# A Helical Minibinder Against a Corynebacterium HEPN Domain

A phenylalanine at the end of a helix offers a binder a broad aromatic surface to enclose. It marks one end of this site on a SAV-6107-like HEPN domain-containing protein from Corynebacterium. All structures and binding outcomes here are computed, and none is measured.

Target sequence: MSSVISATTGTVMGAASHHGQGTKRVGSFLSAAESLLASASAHLGEGKCDLALEDAYRAALRVAGAVNASSPVIARRKRLPTSAWDKLSLTGEVGKGWAVQFKRYSALRGRVASGIVEHPPRADVVALLDLAYAFYDDAVFGPDGAAVA

Starting binder, 64 residues: NIFKIMLAIYKKIYKRLKEEYKEVKESSSSGGAERRLEEIRKEAKSVRKAIFKYIVLVMEAASQ

Computed backbone of the complex, before any changes:
């Protein structure tokens, strides 16, 4: 359970536009993704593949969050799926391509989280981390890449 | 460990490229700006590949 209250009321300076808030939110997602990628890399170097898997997957979710937050397609929709990957698929063919690749790791993540798989295969963790880094790079430096706030 | 040193160097370069990308994108929309943005994207892709290479090498060295 969490109670998250939007903190949009505290800074009414007339410059707080739609654009400024969207840019800060996208930057926040990408900053979190970068931290998670660094954490995943550290865990992998320590042989903690279960922790590296989780942080790599969460990093990818944060990148998807950034892409979805900057998408006019997502902004226009009355109804949105709850899954970040399903939202990402709606953003276009590039987003759909990323979503398909990351969804393949959802089952492995679930099995590790439930304890069915105690030690995910190292090769799968390396592949996921590589994919998450590639996705981060595309989100930051792509044609519509978000500026780092 | 040489691999960790290389990883740290490339991470600093990547951080610098992100900062420059933001600066160029926010400062102006001249034709030179678009060319520089494309150059930064190409450099960042190359640097990201190097970062991942050294992450893997650090991991492999630790598993010896």
């Amino acid at each position: 359970m969490s109670s998250v209250i939007s903190a949009t009321t505290g800074t009414v300076m007339g410059a707080a536009s739609h654009h400024g808030q969207g840019t800060k939110r996208v930057g926040s997602f990408l900053s979190a993704a970068e931290s998670l990628l660094a954490s995943a890399s550290a865990h992998l170097g320590e042989g903690k593949c279960d922790l590296a898997l989780e942080d790599a997957y969460r990093a990818a979710l944060r990148v998807a969050g950034a892409v979805n937050a900057s998408s006019p397609v997502i902004a226009r929709r009355k109804r949105l799926p709850t899954s970040a990957w399903d939202k990402l698929s709606l953003t276009g063919e590039v987003g759909k391509g990323w979503a398909v690749q990351f969804k393949r790791y959802s089952a492995l993540r679930g099995r590790v989280a439930s304890g069915i798989v105690e030690h995910p295969p190292r090769a799968d963790v390396v592949a996921l981390l590589d994919l998450a880094y590639a996705f981060y790079d595309d989100a930051v430096f792509g044609p519509d890449g978000a500026a780092v706030a | 460990n040489i691999f960790k040193i290389m990883l740290a160097i490339y991470k600093k370069i990547y951080k610098r490229l992100k900062e420059e990308y933001k600066e160029v994108k926010e400062s102006s929309s001249s034709g030179g700006a678009e060319r520089r943005l494309e150059e930064i994207r190409k450099e960042a892709k190359s640097v990201r590949k190097a970062i991942f290479k050294y992450i893997v090498l650090v991991m492999e060295a630790a598993s010896q």

The binder's two helices meet around that residue, the target's Phe141. Helix 2 then runs past the target's Tyr133 toward Leu44 and Val126. Each design is compared with the working design, the best so far, which at first is the starting binder.

## The margins of the interface

With R41K and S63G together, predicted binding goes down. The binder's Arg41 lies against the target's Phe141 and Gly142, while its Ser63 grazes Arg122. The variant has no reliable pose, and neither swap can be singled out.

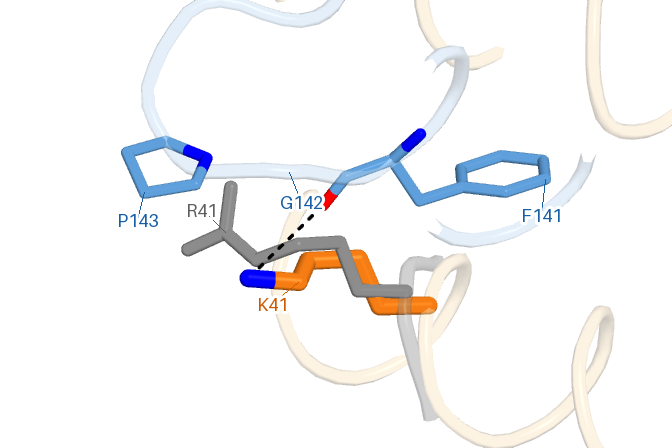
R41K near the target's Phe141 and Gly142, with the old side chain gray, the new one orange and target residues blue. Throughout, dashed lines are the polar contacts of just the one model drawn; the description keeps to bonds found in a majority of the models.

The K11I variant is predicted to bind less strongly than the working design. Lys11, in the binder's helix 1, makes no lasting contact with the target, yet isoleucine there leaves the complex unresolved. The contacts do not explain why.

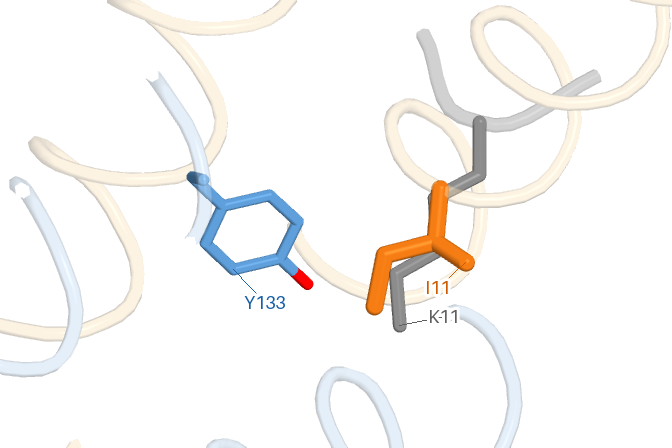
K11I with the target's Tyr133.

## The patch at Leu44

Predicted affinity after M59Q and A62G is reduced. The binder's Met59 rests on the target's Leu44, Arg122 and Val126, and its Ala62 brushes Gly45. No dependable pose remains. A polar amide may suit this largely nonpolar patch poorly, or glycine may loosen the helix.

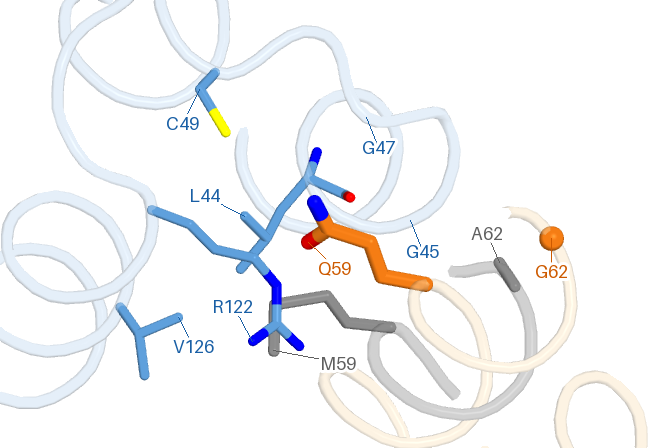
M59Q and A62G near the target's Leu44, Gly45, Arg122 and Val126.

Once M59A is made, the modelled interaction is strengthened. Alanine gives up methionine's packing on the target's Arg122 and Val126 but keeps Leu44. A shorter side chain may let helix 2 settle more comfortably. This becomes the working design.

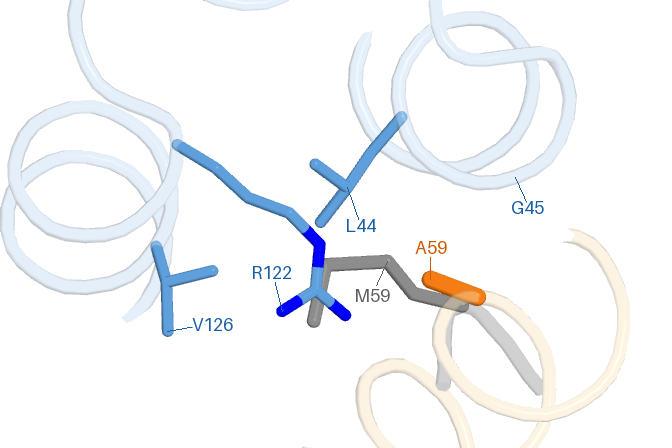
M59A beside the target's Leu44, Arg122 and Val126.

## Around Phe141

Predicted affinity for the K18V variant falls sharply. The binder's Lys18 forms a salt bridge with the target's Glu34, hydrogen-bonds to Tyr136, and lays its chain against Tyr136, Val140 and Phe141. Valine has neither the charge nor the reach, which probably explains why no credible pose emerges.

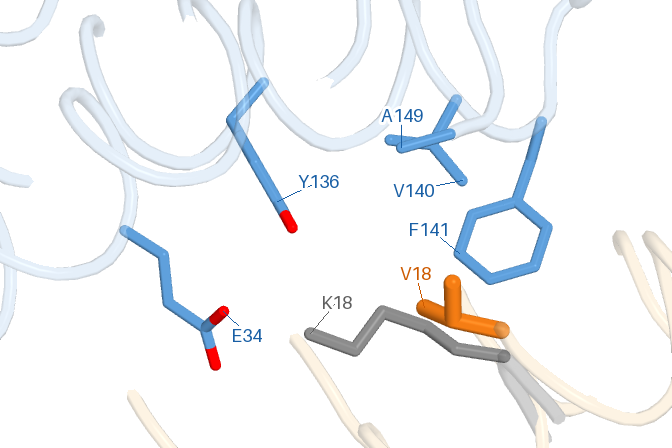
K18V among the target's Glu34, Tyr136, Val140 and Phe141.

With Y21S, computed binding goes down steeply. The ring of the binder's Tyr21 covers part of the target's Phe141, and with serine the placement becomes uncertain. So small a side chain presumably leaves that surface uncovered.

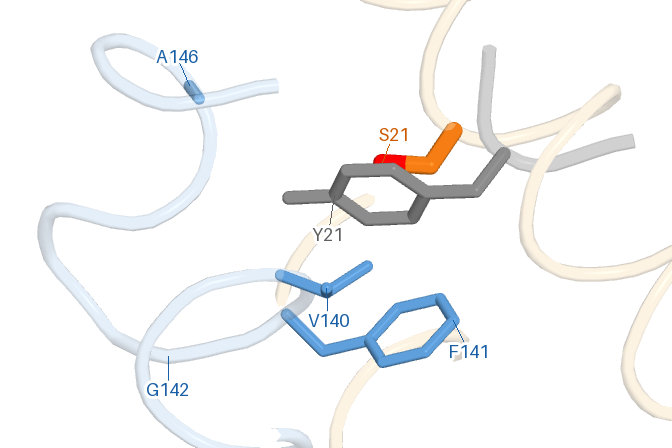
Y21S beside the target's Val140, Phe141 and Gly142.

The R41M variant is expected to bind far less strongly than the working design. Methionine might seem able to copy arginine's packing on the target's Phe141 and Gly142, but it yields no trustworthy pose. Given the earlier lysine variant, the flat guanidinium group may matter, although that design carries a second swap.

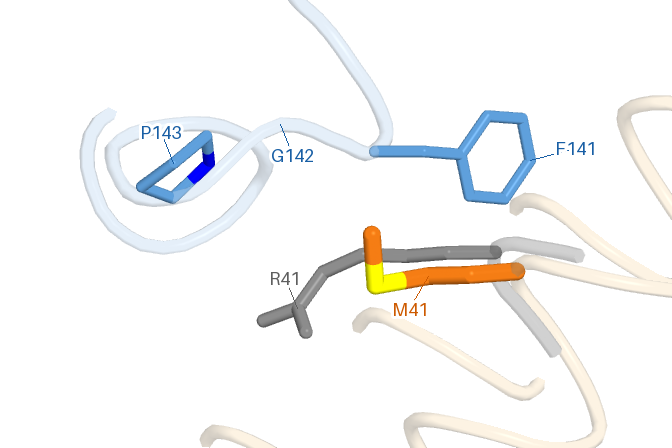
R41M beside the target's Phe141 and Gly142.

Modelled affinity after A44I is greatly reduced. The binder's Ala44 sits directly against the target's Phe141, and isoleucine gives no settled complex. A branched side chain probably crowds the space the ring occupies.

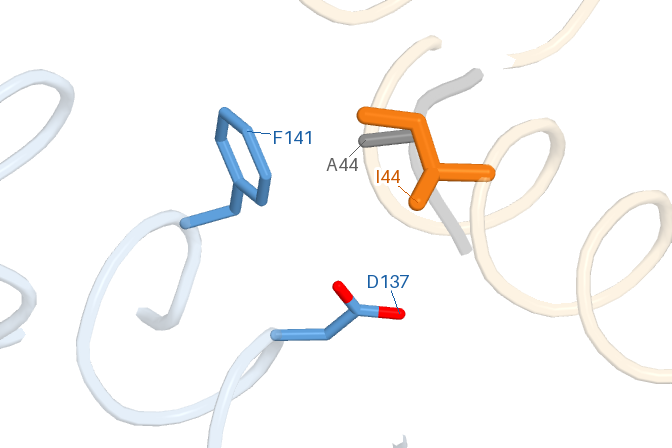
A44I near the target's Asp137 and Phe141.

## Helix 2 and the neighbourhood of Tyr133

Once A59I is made, the predicted interaction is undermined. Isoleucine keeps alanine's contact with the target's Leu44 and adds Gly45. The added contact brings no benefit, consistent with there being little room here.

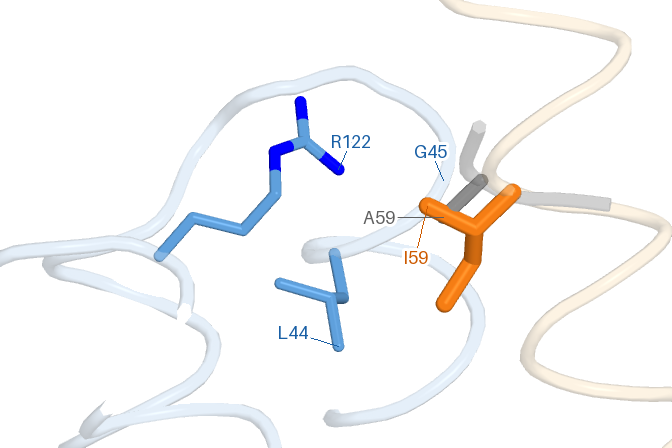
A59I beside the target's Leu44 and Gly45.

Predicted affinity for the variant with F52M and V58A rises sharply. The binder's Phe52 lies on the target's Val126, Leu129 and Asp130, whereas Met52 keeps the last two and reaches Tyr133. The binder's Val56 takes up Val126, its Leu17 joins the packing on Phe141, and its Arg48 loses a salt bridge to Asp137.

Flexible methionine may fit this surface better than a rigid ring. Position 58 makes no persistent target contact with either side chain, but an indirect effect is possible, so the credit belongs to the pair. Both swaps enter the working design.

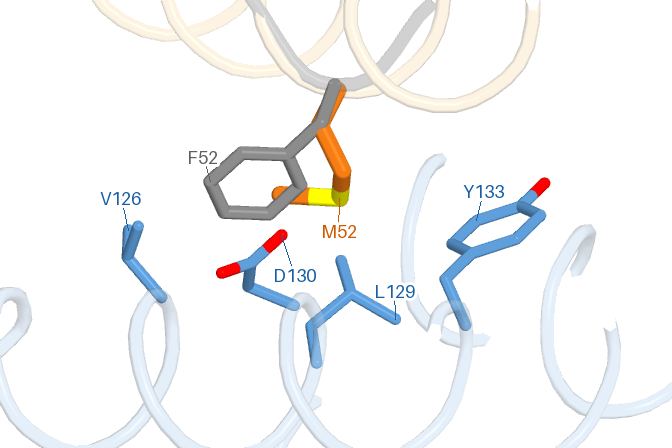
F52M among the target's Val126, Leu129, Asp130 and Tyr133.

With Y14K and I55A, computed binding stays about where it is. The binder's Tyr14 contacts the target's Tyr136 and Phe141 and hydrogen-bonds to Asp137. Lysine trades all this for a salt bridge to Asp137, which the binder's Arg48 also regains. Ile55 rests on the target's Ser41 and Tyr133, while alanine only skims Ser41. New charge pairing may offset lost packing. The working design stays as it is.

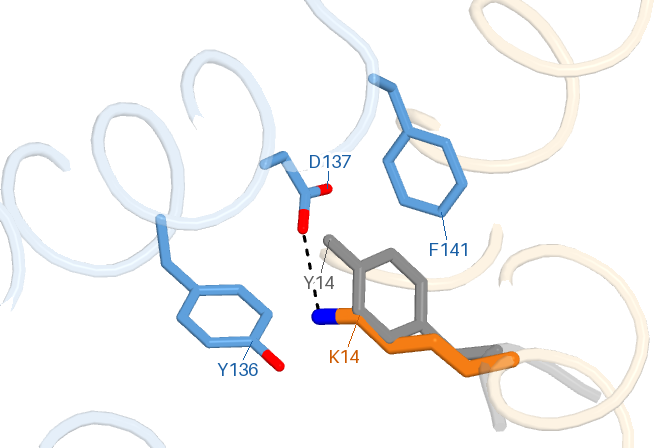
Y14K near the target's Tyr136, Asp137 and Phe141.

The variant with I40L and I55Q is predicted to bind less strongly than the working design. The binder's Leu40 scarcely reaches the target's Phe141, which Ile40 contacts fully. Gln55 keeps Ser41 but exchanges Tyr133 for Ala38, and the binder's Ile51 and Val56 leave Tyr133 and Val126. Looser packing at either position could be responsible.

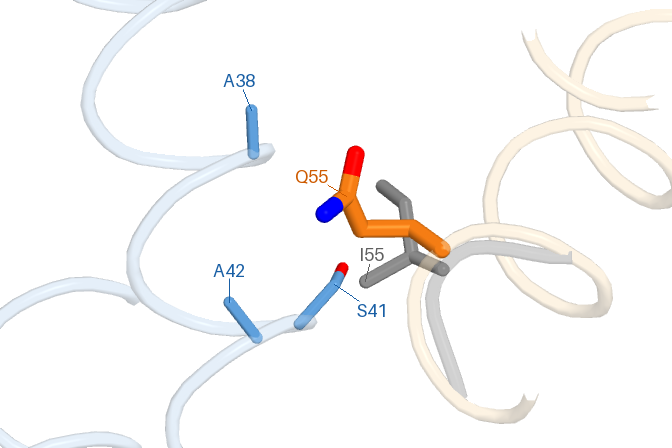
I55Q near the target's Ala38, Ser41 and Ala42, with the old binder laid onto the new pose.

## Helix 1 opposite Glu34

Predicted affinity after L17A and K18V is much reduced. Unlike Leu17, the binder's Ala17 hardly meets the target's Phe141. Val18 still touches Val140 and Phe141 but loses lysine's links to Glu34 and Tyr136, and the binder's Tyr21 and Ile40 each lose an interaction with Phe141. K18V alone already causes a large computed drop in an earlier background, so the cost of L17A is unclear.

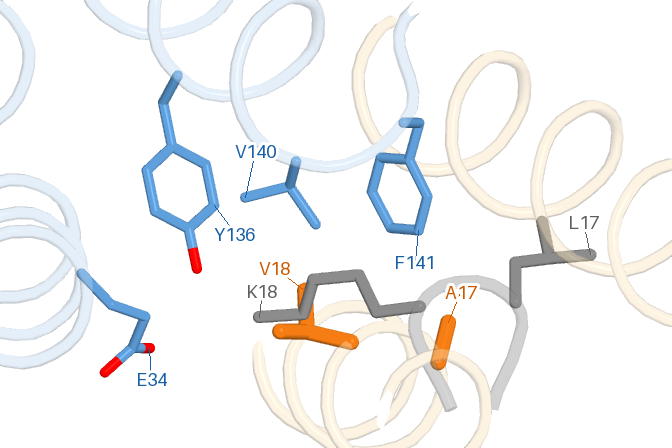
L17A and K18V near the target's Glu34, Tyr136, Val140 and Phe141.

Once K18D is made, the modelled interaction is severely undermined, and no convincing pose is found. Aspartate puts a negative charge where lysine pairs with the target's Glu34. Like valine, it is also probably too short to span Tyr136, Val140 and Phe141.

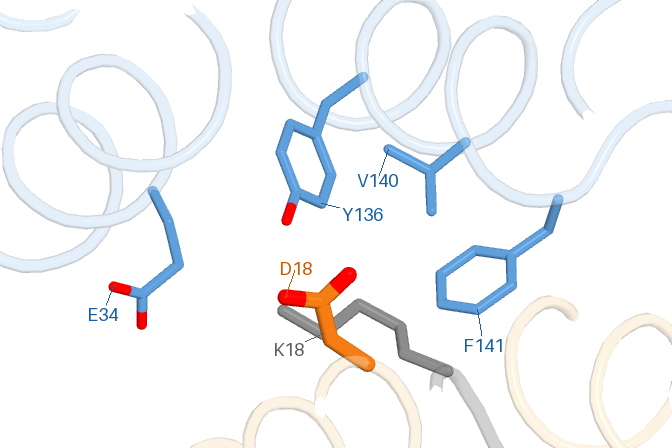
K18D among the target's Glu34, Tyr136, Val140 and Phe141.

## Toward the ends of the binder's helices

Predicted affinity for the I55Y variant drops steeply. Like glutamine, tyrosine contacts the target's Ala38 and Ser41 instead of Ser41 and Tyr133. The binder's Ile51, Val56 and Ala59 lose Tyr133, Val126 and Leu44 respectively, as contacts shift toward Ala42 and Gly45. The longer side chain appears to displace helix 2.

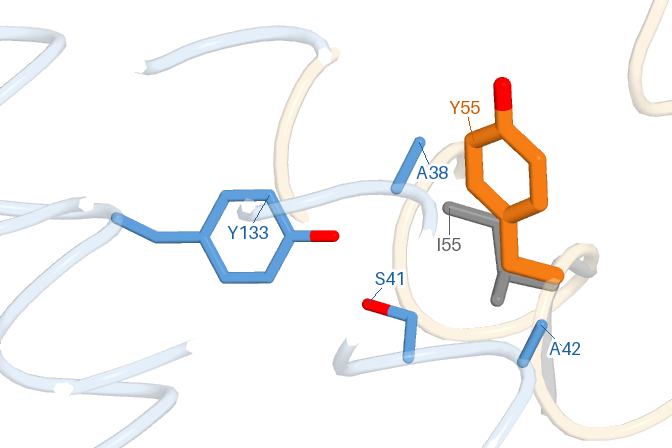
I55Y near the target's Ala38, Ser41, Ala42 and Tyr133, with the old binder laid onto the new pose.

With A59F, expected binding goes down markedly. Phenylalanine touches the target's Leu44 and Arg122, but the hydrogen bond from Ala59's backbone to Arg122 disappears, as does the contact of the binder's Val56 with Val126. The ring plausibly props the helix away from the surface.

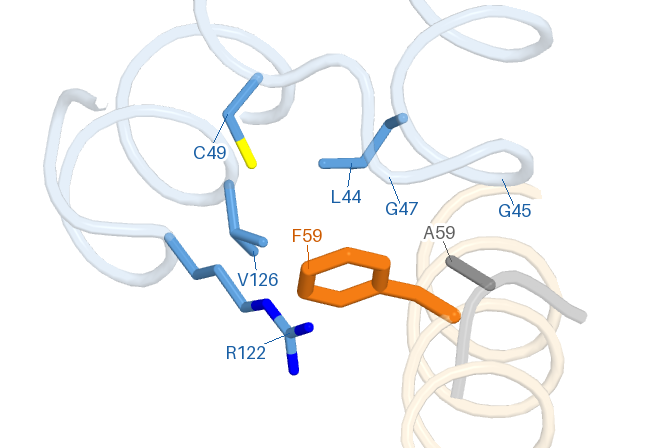
A59F among the target's Leu44, Arg122 and Val126.

The E26S variant is predicted to bind about as strongly as the working design. Neither side chain at this helix 1 position holds a contact with the target, which fits the neutral result, although the binder's Met52 slips off Tyr133. The swap is not kept.

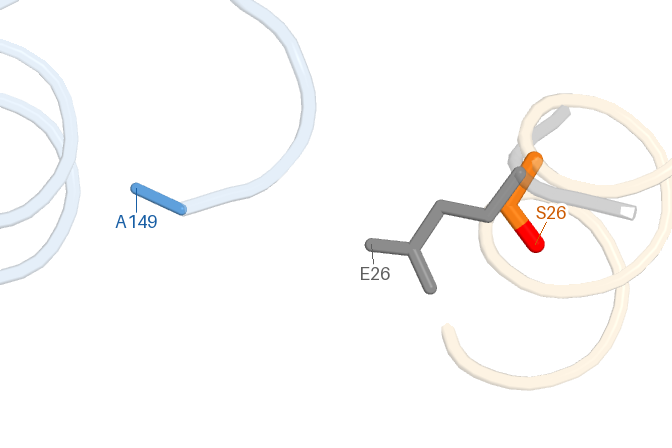
E26S with the target's Ala149.

## The interface as a whole

The best design carries F52M, V58A and M59A. It is predicted to bind far better than the starting binder, with a confidently modelled interface.

Final sequence: NIFKIMLAIYKKIYKRLKEEYKEVKESSSSGGAERRLEEIRKEAKSVRKAIMKYIVLAAEAASQ

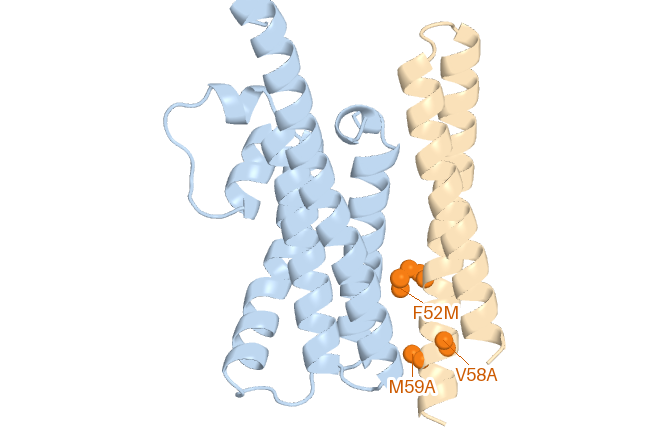
The final complex, with the target pale blue, the binder pale orange and side chains that differ from the start as orange spheres.

The predictions favor a close enclosure of the target's Phe141, built from the binder's Tyr14, Leu17, Lys18, Tyr21, Ile40, Arg41 and Ala44. The clearest preferences are a long, positive side chain at 18 to reach the target's Glu34, a ring at 21, arginine at 41 and a small residue at 44. Position 14 appears more flexible, accepting lysine in a paired swap.

Along helix 2, they favor compact or adaptable nonpolar side chains: Met52, tested only with Ala58, against the target's Leu129, Asp130 and Tyr133, Ile55 against Ser41 and Tyr133, and Ala59 against Leu44. The binder's Ile51 and Val56 complete this surface, and its Arg48 pairs with the target's Asp130. Restoring that arginine's bridge to Asp137 accompanies no predicted gain.

The changes to avoid, on these predictions, are short or acidic residues at binder position 18, removal of the side-chain cover at 21 or 41, and added bulk at 44, 55 or 59.